An arginine on a loop of the target, a YHS domain-containing protein from Tepidamorphus gemmatus, offered a binder two kinds of grip: a backbone for hydrogen bonding and a long side chain for packing. The starting design, a 76-residue minibinder with three helices, was modeled around this loop and the helices nearby.

Target sequence: MVKIVSSWGRRSLGAILLTLAMAFAPATAQPVVTDAVTGFAIFGYDPVAYFADGQPREGRDYEADWAGVTWRFANDGNRQAFLEAPTVYAPLFGGYCAVALARGYAAEGDPNFWIIYRNRLVLFHTEANRQLFTTDPDTFLAQAAQTSASIFRH

Starting binder: QESEEEQLLEDLFLSAEEMKELAKKYKERMRAEVADGEDEEEVEEPIERYERNMERFMQQYAEEVAEAEAKRKAKQ

In silico complex, binder last:
């Protein structure tokens, strides 16, 4: 009992489907900050450890793929916790600095500059940005959410 | 505009009830490892630490709400 209408989505309006750049545009998930060398999300730091241990911890050989990137975890328990609720443990804005986003641009969050705010993990590019955030967190988050939607095409 | 911002903010946050459910699931998972032959001592300390942090974050959340309300009133 599987009626697949996917052939419907392949209409040959496409006889005129020219070389549209949109055919290569990602459709597409929240970008996640990655280590440029390894490709690991948030530089290989364990997103669950911030909640479970109250501090950043580097991931080890416990891994999961989510949101198009590989995440690492300090232990298997944290990996399984993440798989159960990845959108909850993942940092807001894919780990981009909330203050930079509030200012209108994307900068990588550093896993050592962090806050748990309203039960969500937030990362920052610098300690100075983390401190600035604390002066008016809700305003920075509202501005960051607007920039994130604009830049990352949610 | 303010309603749109409030909706954006509420969609970002995790309620105290949701955090309690996460903590419950984390504990159940870690204790299931004891049933599978893991050392009980190796799972109880992480569980206790998780619970302490969750209590801290939930208290912090209440303070964050109060501070946000105060800032909103100060802007009026």
């Amino acid at each position: 009992m599987v009626k697949i209408v996917s052939s419907w989505g392949r209409r040959s309006l496409g006889a005129i489907l020219l070389t549209l750049a949109m055919a290569f545009a990602p459709a597409t998930a929240q970008p996640v900050v990655t280590d440029a060398v390894t490709g690991f999300a948030i530089f290989g730091y364990d997103p669950v450890a911030y909640f479970a241990d109250g501090q950043p911890r580097e991931g080890r050989d416990y891994e999961a793929d989510w949101a198009g990137v590989t995440w690492r975890f300090a232990n298997d328990g944290n990996r399984q916790a993440f798989l159960e609720a990845p959108t909850v443990y993942a940092p807001l804005f894919g780990g981009y600095c909330a203050v930079a986003l509030a200012r209108g641009y994307a900068a990588e969050g550093d896993p050592n500059f962090w806050i748990i705010y309203r039960n969500r993990l937030v990362l920052f590019h610098t300690e100075a940005n983390r401190q600035l955030f604390t002066t008016d967190p809700d305003t920075f988050l509202a501005q960051a959410a607007q920039t994130s939607a604009s830049i990352f095409r949610h | 505009q303010e309603s749109e911002e409030e909706q954006l903010l509420e969609d970002l946050f995790l309620s105290a009830e949701e955090m309690k459910e996460l903590a419950k699931k984390y504990k159940e998972r870690m204790r299931a490892e004891v049933a599978d032959g893991e050392d009980e001592e190796e799972v109880e300390e992480p569980i206790e630490r998780y619970e302490r942090n969750m209590e801290r974050f939930m208290q912090q959340y209440a303070e964050e709400v109060a501070e946000a309300e105060a800032k909103r009133k100060a802007k009026q």

All structures and binding outcomes here were computed, and none was measured. Each variant was made from the incumbent, the best design up to that point.

The first swap was L to T at position 14, in a binder loop. The leucine lay against target V88 and N119, and its backbone hydrogen-bonded to R118 and N119. The modeled complex suggested tighter binding, and this variant became the incumbent. Threonine kept the same contacts, so they did not explain the gain, although a small polar residue may have suited the loop better.

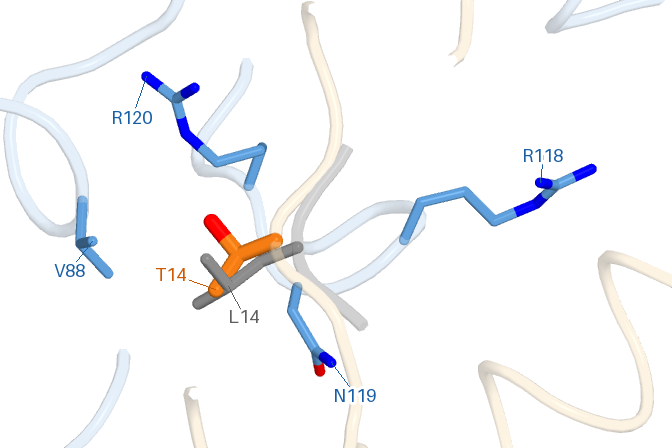
L to T at position 14, with the old side chain gray, the new one orange, and target V88, R118, N119 and R120 blue. Each close-up shows one of several predicted models, with close polar atoms joined by dashes; the discussion ignores those that don't recur across predictions.

Next came L to M at position 12, in helix 1, where leucine touched target L92 and F93 and its backbone bonded to R120. The predicted effect on binding was essentially nothing, and the incumbent stayed. Methionine kept those contacts and also reached target L141, suggesting that either hydrophobic side chain served this patch.

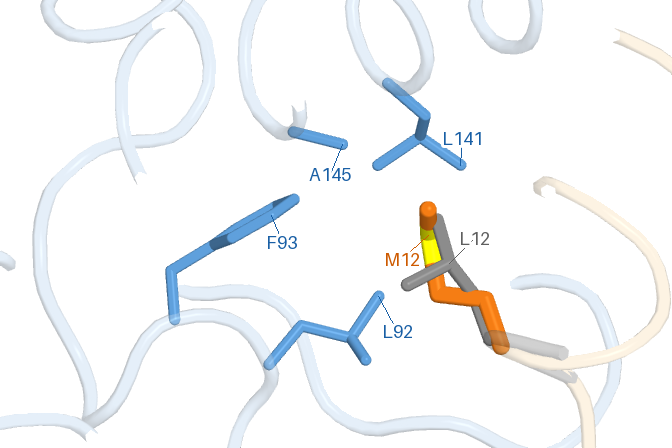
L to M at position 12, beside target L92, F93, L141 and A145.

One variant combined E to D at position 18, L to E at position 22 and R to V at position 56. Binder L22 rested on target A85 and V88, while the glutamate grazed V88 and the arginine grazed G54. Predicted affinity was about unchanged, and the swaps were dropped. Positions 18 and 56 made no stable contact, but binder E22 hydrogen-bonded to target Y89, perhaps offsetting the lost packing.

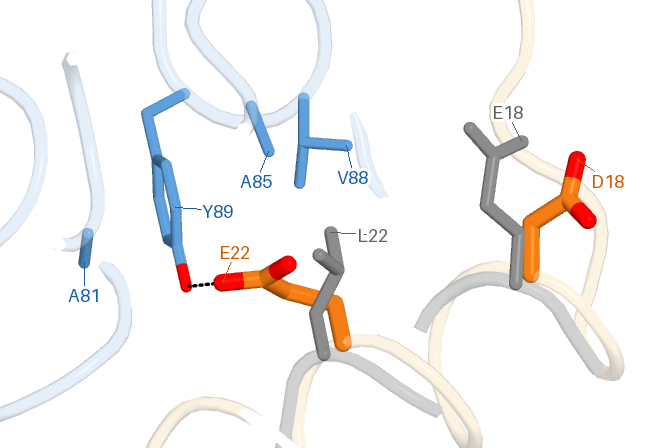
L to E at position 22 and E to D at position 18, near target A85, V88 and Y89.

In helix 3, Y to F at position 50 accompanied M to V at position 54. The tyrosine contacted target A52 and hydrogen-bonded to Y89; the methionine had no regular partner. The prediction was binding probably indistinguishable from that of the incumbent, which stayed. Lacking a hydroxyl, binder F50 lost the Y89 bond but lay against target F51 and A52, possibly an even trade.

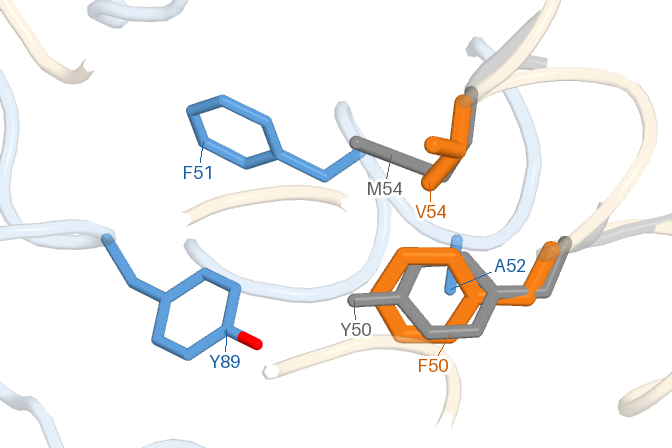
Y to F at position 50 and M to V at position 54, with target F51, A52 and Y89.

The swap Y to I at position 26 replaced a helix 2 residue that hydrogen-bonded to target N78. Put simply, the binder was predicted to stick far less tightly, so tyrosine remained. Isoleucine touched only target A81. A short, branched side chain probably could not fill the space occupied by an aromatic ring.

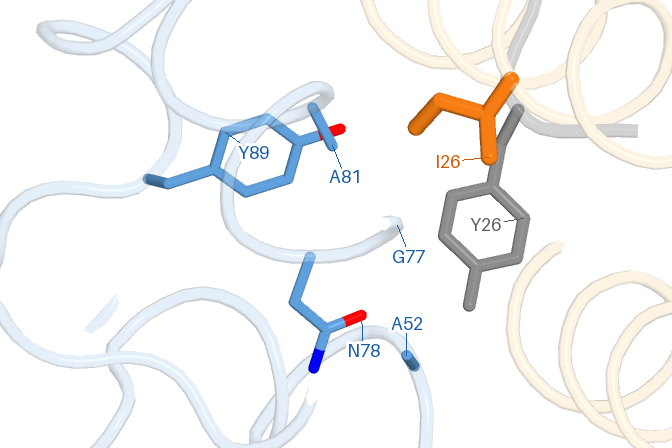
Y to I at position 26, among target A52, N78, A81 and Y89.

R to Y at position 29 was paired with F to M at position 57. The arginine lay along target Q80 and A81 and formed a salt bridge with E84; the phenylalanine touched target F51 and I116. The model pointed to tighter binding, and both swaps entered the incumbent. Binder Y29 covered target G77, Q80, A81 and E84 and hydrogen-bonded to E84, while binder M57 kept the old partners. A flat ring may have suited the small glycine and alanine on this helix, but neither swap was tested alone.

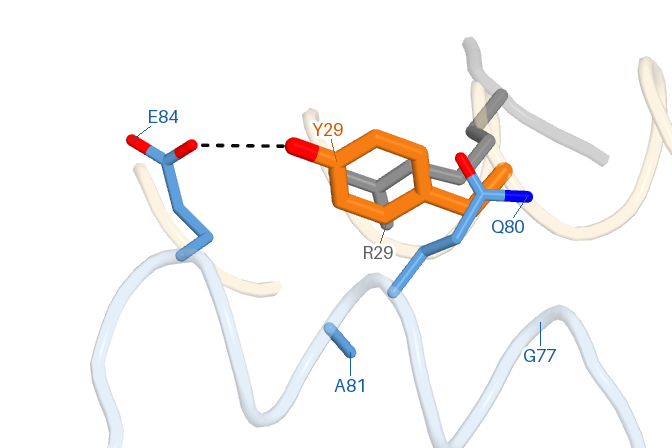
R to Y at position 29, with target G77, Q80, A81 and E84.

Another pair was E to L at position 33 and K to R at position 75. The glutamate bonded to the backbone of target D76 and G77, and the lysine formed a salt bridge with target D136. This did essentially nothing to computed binding, and neither swap was kept. Arginine preserved the bridge while leucine only brushed the target, suggesting that the glutamate's bonds contributed little.

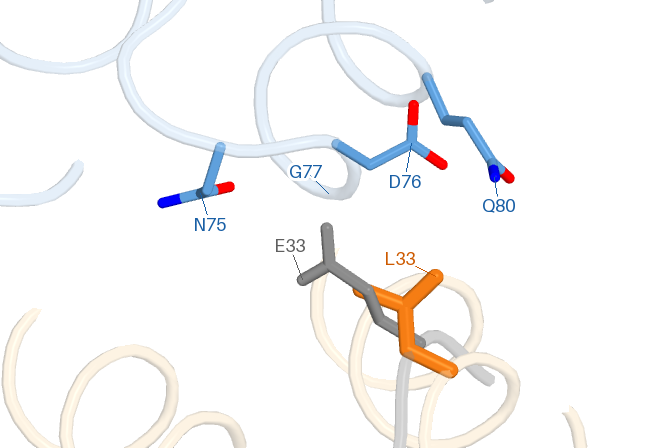
E to L at position 33, near target N75, D76, G77 and Q80.

The swap Q to K at position 59 altered a residue with no lasting target contact. Expected affinity was about the same, and the incumbent stood. Lysine found no partner either, so its charge was probably too remote to matter.

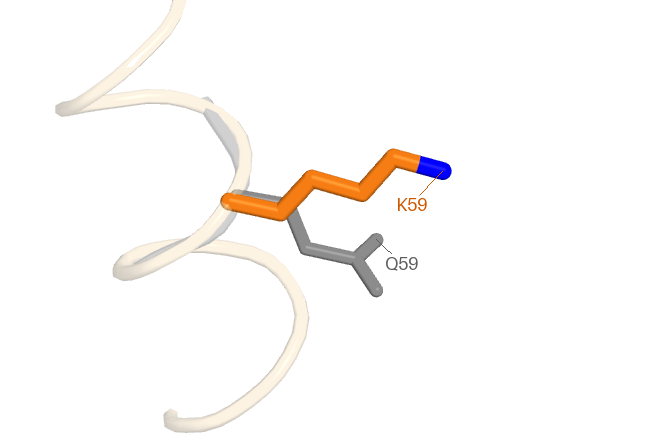
Q to K at position 59, with no target residue close enough to draw.

E to R at position 33, N to F at position 53 and Q to L at position 60 came together. The old residues all hydrogen-bonded to target backbone: glutamate at D76 and G77, asparagine at F51 and A52, and glutamine at I116. The variant was flagged in prediction as probably far looser and was discarded. Those bonds vanished as arginine moved to target N75, phenylalanine settled on target F51 and I116, and leucine disengaged. Binder M57 also lost target F51. Unpaired backbone groups or crowding by the new ring could have been responsible.

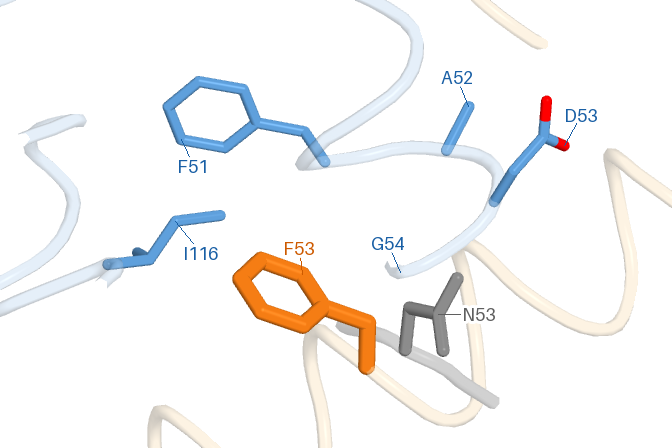
N to F at position 53, beside target F51, A52, D53 and I116.

F to V at position 13 changed a loop residue nestled against target Y117, R118 and L141. In short, the binder was expected to hold less tightly, and phenylalanine stayed. Valine reached only R118, and contacts along binder helix 1 shifted. It was probably too small to span the patch.

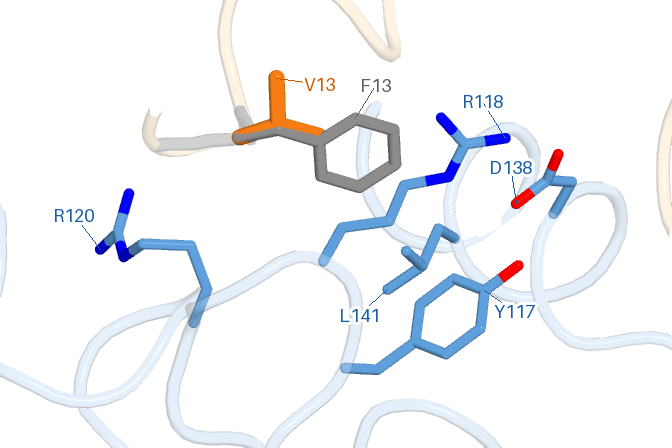
F to V at position 13, with target Y117, R118 and L141.

Y to W at position 26 replaced a ring that now touched target V48 and A52 and bonded to N78. The modeled complex indicated much looser binding, so the incumbent remained. Tryptophan kept the bond and exchanged V48 for A81, while binder L22 lost target Y89. The larger ring may have fitted poorly among its neighbors.

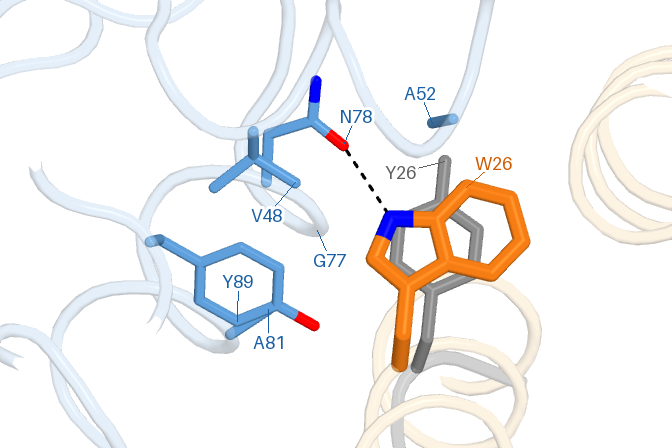
Y to W at position 26, among target V48, A52, N78 and A81.

L to K at position 12 was combined with Q to M at position 60. The leucine contacted target L92 and R120, and the glutamine bonded to the backbone of target I116. The predicted effect was a large reduction in binding, and both were rejected. The binder could not be placed reliably, leaving its new contacts unknown. A charge on a hydrophobic patch and a lost backbone bond were both plausible costs.

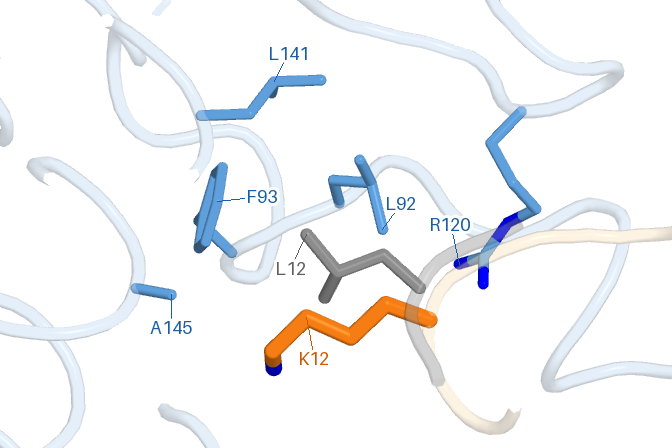
L to K at position 12, with target L92, F93, R120 and L141.

K to R at position 25 and R to Q at position 49 changed residues that formed salt bridges with target E84 and D53, respectively. Computed affinity was greatly reduced, and the incumbent stayed. Binder R25 kept its bridge, whereas binder Q49 hydrogen-bonded to the backbone of D53 instead. Losing that charge pair was the likelier cause, though the swaps were not separated.

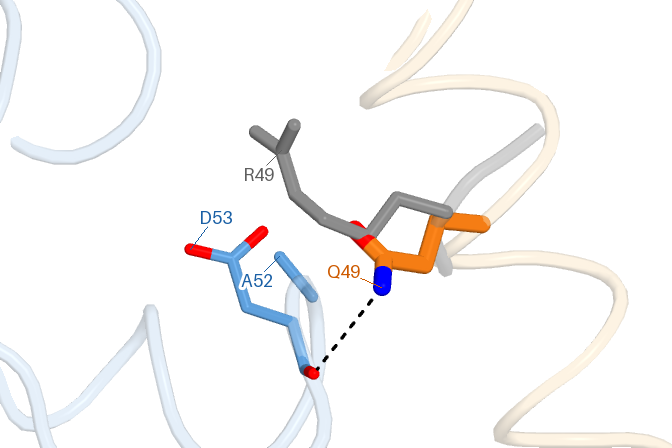
R to Q at position 49, beside target A52 and D53.

Another variant carried L to A at position 22, E to A at position 33 and M to L at position 58. The leucine touched target A85, V88 and Y89, the glutamate bonded to target D76 and G77, and the methionine skimmed target N119. The prediction flagged it as probably tighter, and it became the incumbent. Binder A22 retained only V88, binder A33 rested on D76, and binder L58 still skimmed N119. Binder M19 and Y50 gained packing on target V88 and Y89, respectively, although binder K25 lost its salt bridge and Y26 its hydrogen bond. Smaller side chains may have let helix 2 settle better, but no single swap could be credited.

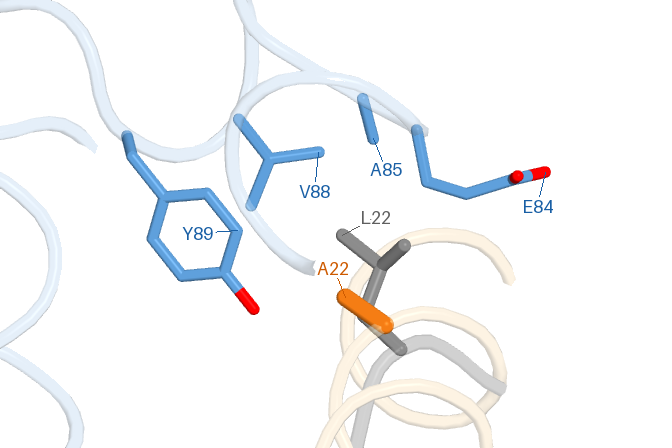
L to A at position 22, near target E84, A85, V88 and Y89.

Y to M at position 29 came with Q to H at position 60 and V to I at position 65. The tyrosine spanned the target helix from G77 to E84, the glutamine bonded to target I116, and the valine touched target R118. Put plainly, this binder was predicted to stick far less tightly, and it was set aside. Methionine kept only Q80 and A81, histidine made no stable contact, and isoleucine shifted to target Y117 and P137. Binder K75 also lost its salt bridge, so several losses may have added up.

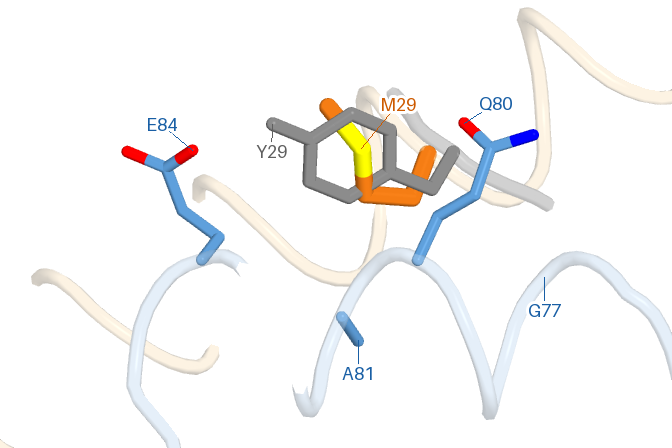
Y to M at position 29, with target G77, Q80, A81 and E84.

Y to W at position 26 was then tried on the newer incumbent, whose tyrosine touched target V48 and A52. The model suggested no real change in binding, and tyrosine was retained. Tryptophan again contacted A52 and A81 and bonded to N78, while binder A22 gained target Y89. Perhaps alanine left room that leucine had not, making the cost of the swap depend on its neighbors.

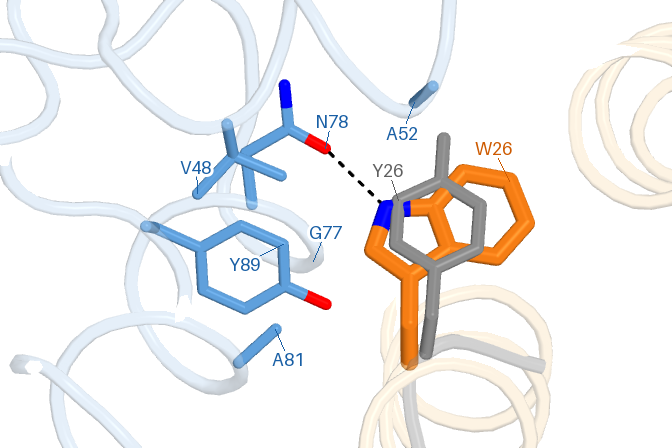
Y to W at position 26, beside target V48, A52, N78, A81 and Y89.

The best design therefore carried T14, A22, Y29, A33, M57 and L58. It was predicted to bind far better than the start, with a confidently modeled interface.

Final binder: QESEEEQLLEDLFTSAEEMKEAAKKYKEYMRAAVADGEDEEEVEEPIERYERNMERMLQQYAEEVAEAEAKRKAKQ

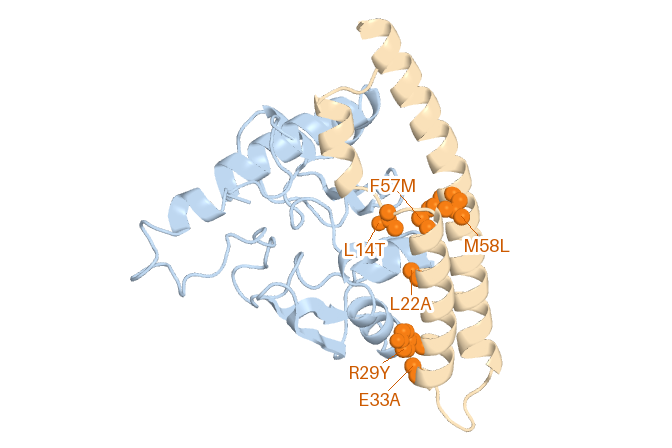
The final complex, with the target pale blue, the binder pale orange and side chains changed from the start as orange spheres.

Overall, the predictions favored a binder with a hydrophobic residue at position 12, a large ring at 13 and threonine at 14, whose backbone held the target's R118 loop. On helix 2, they favored tyrosines at 26 and 29, flanked by small residues at 22 and 33. On helix 3, they favored methionine at 57, a positive charge at 49 facing target D53, and amides at 53 and 60 to bond with target backbone. Support for 22, 29, 33 and the helix 3 positions came only from combined swaps, though every variant lacking binder Q60 fared far worse. The choices to avoid were short branched residues at 13 or 26, tryptophan at 26 amid bulky neighbors, and probably a charge at 12.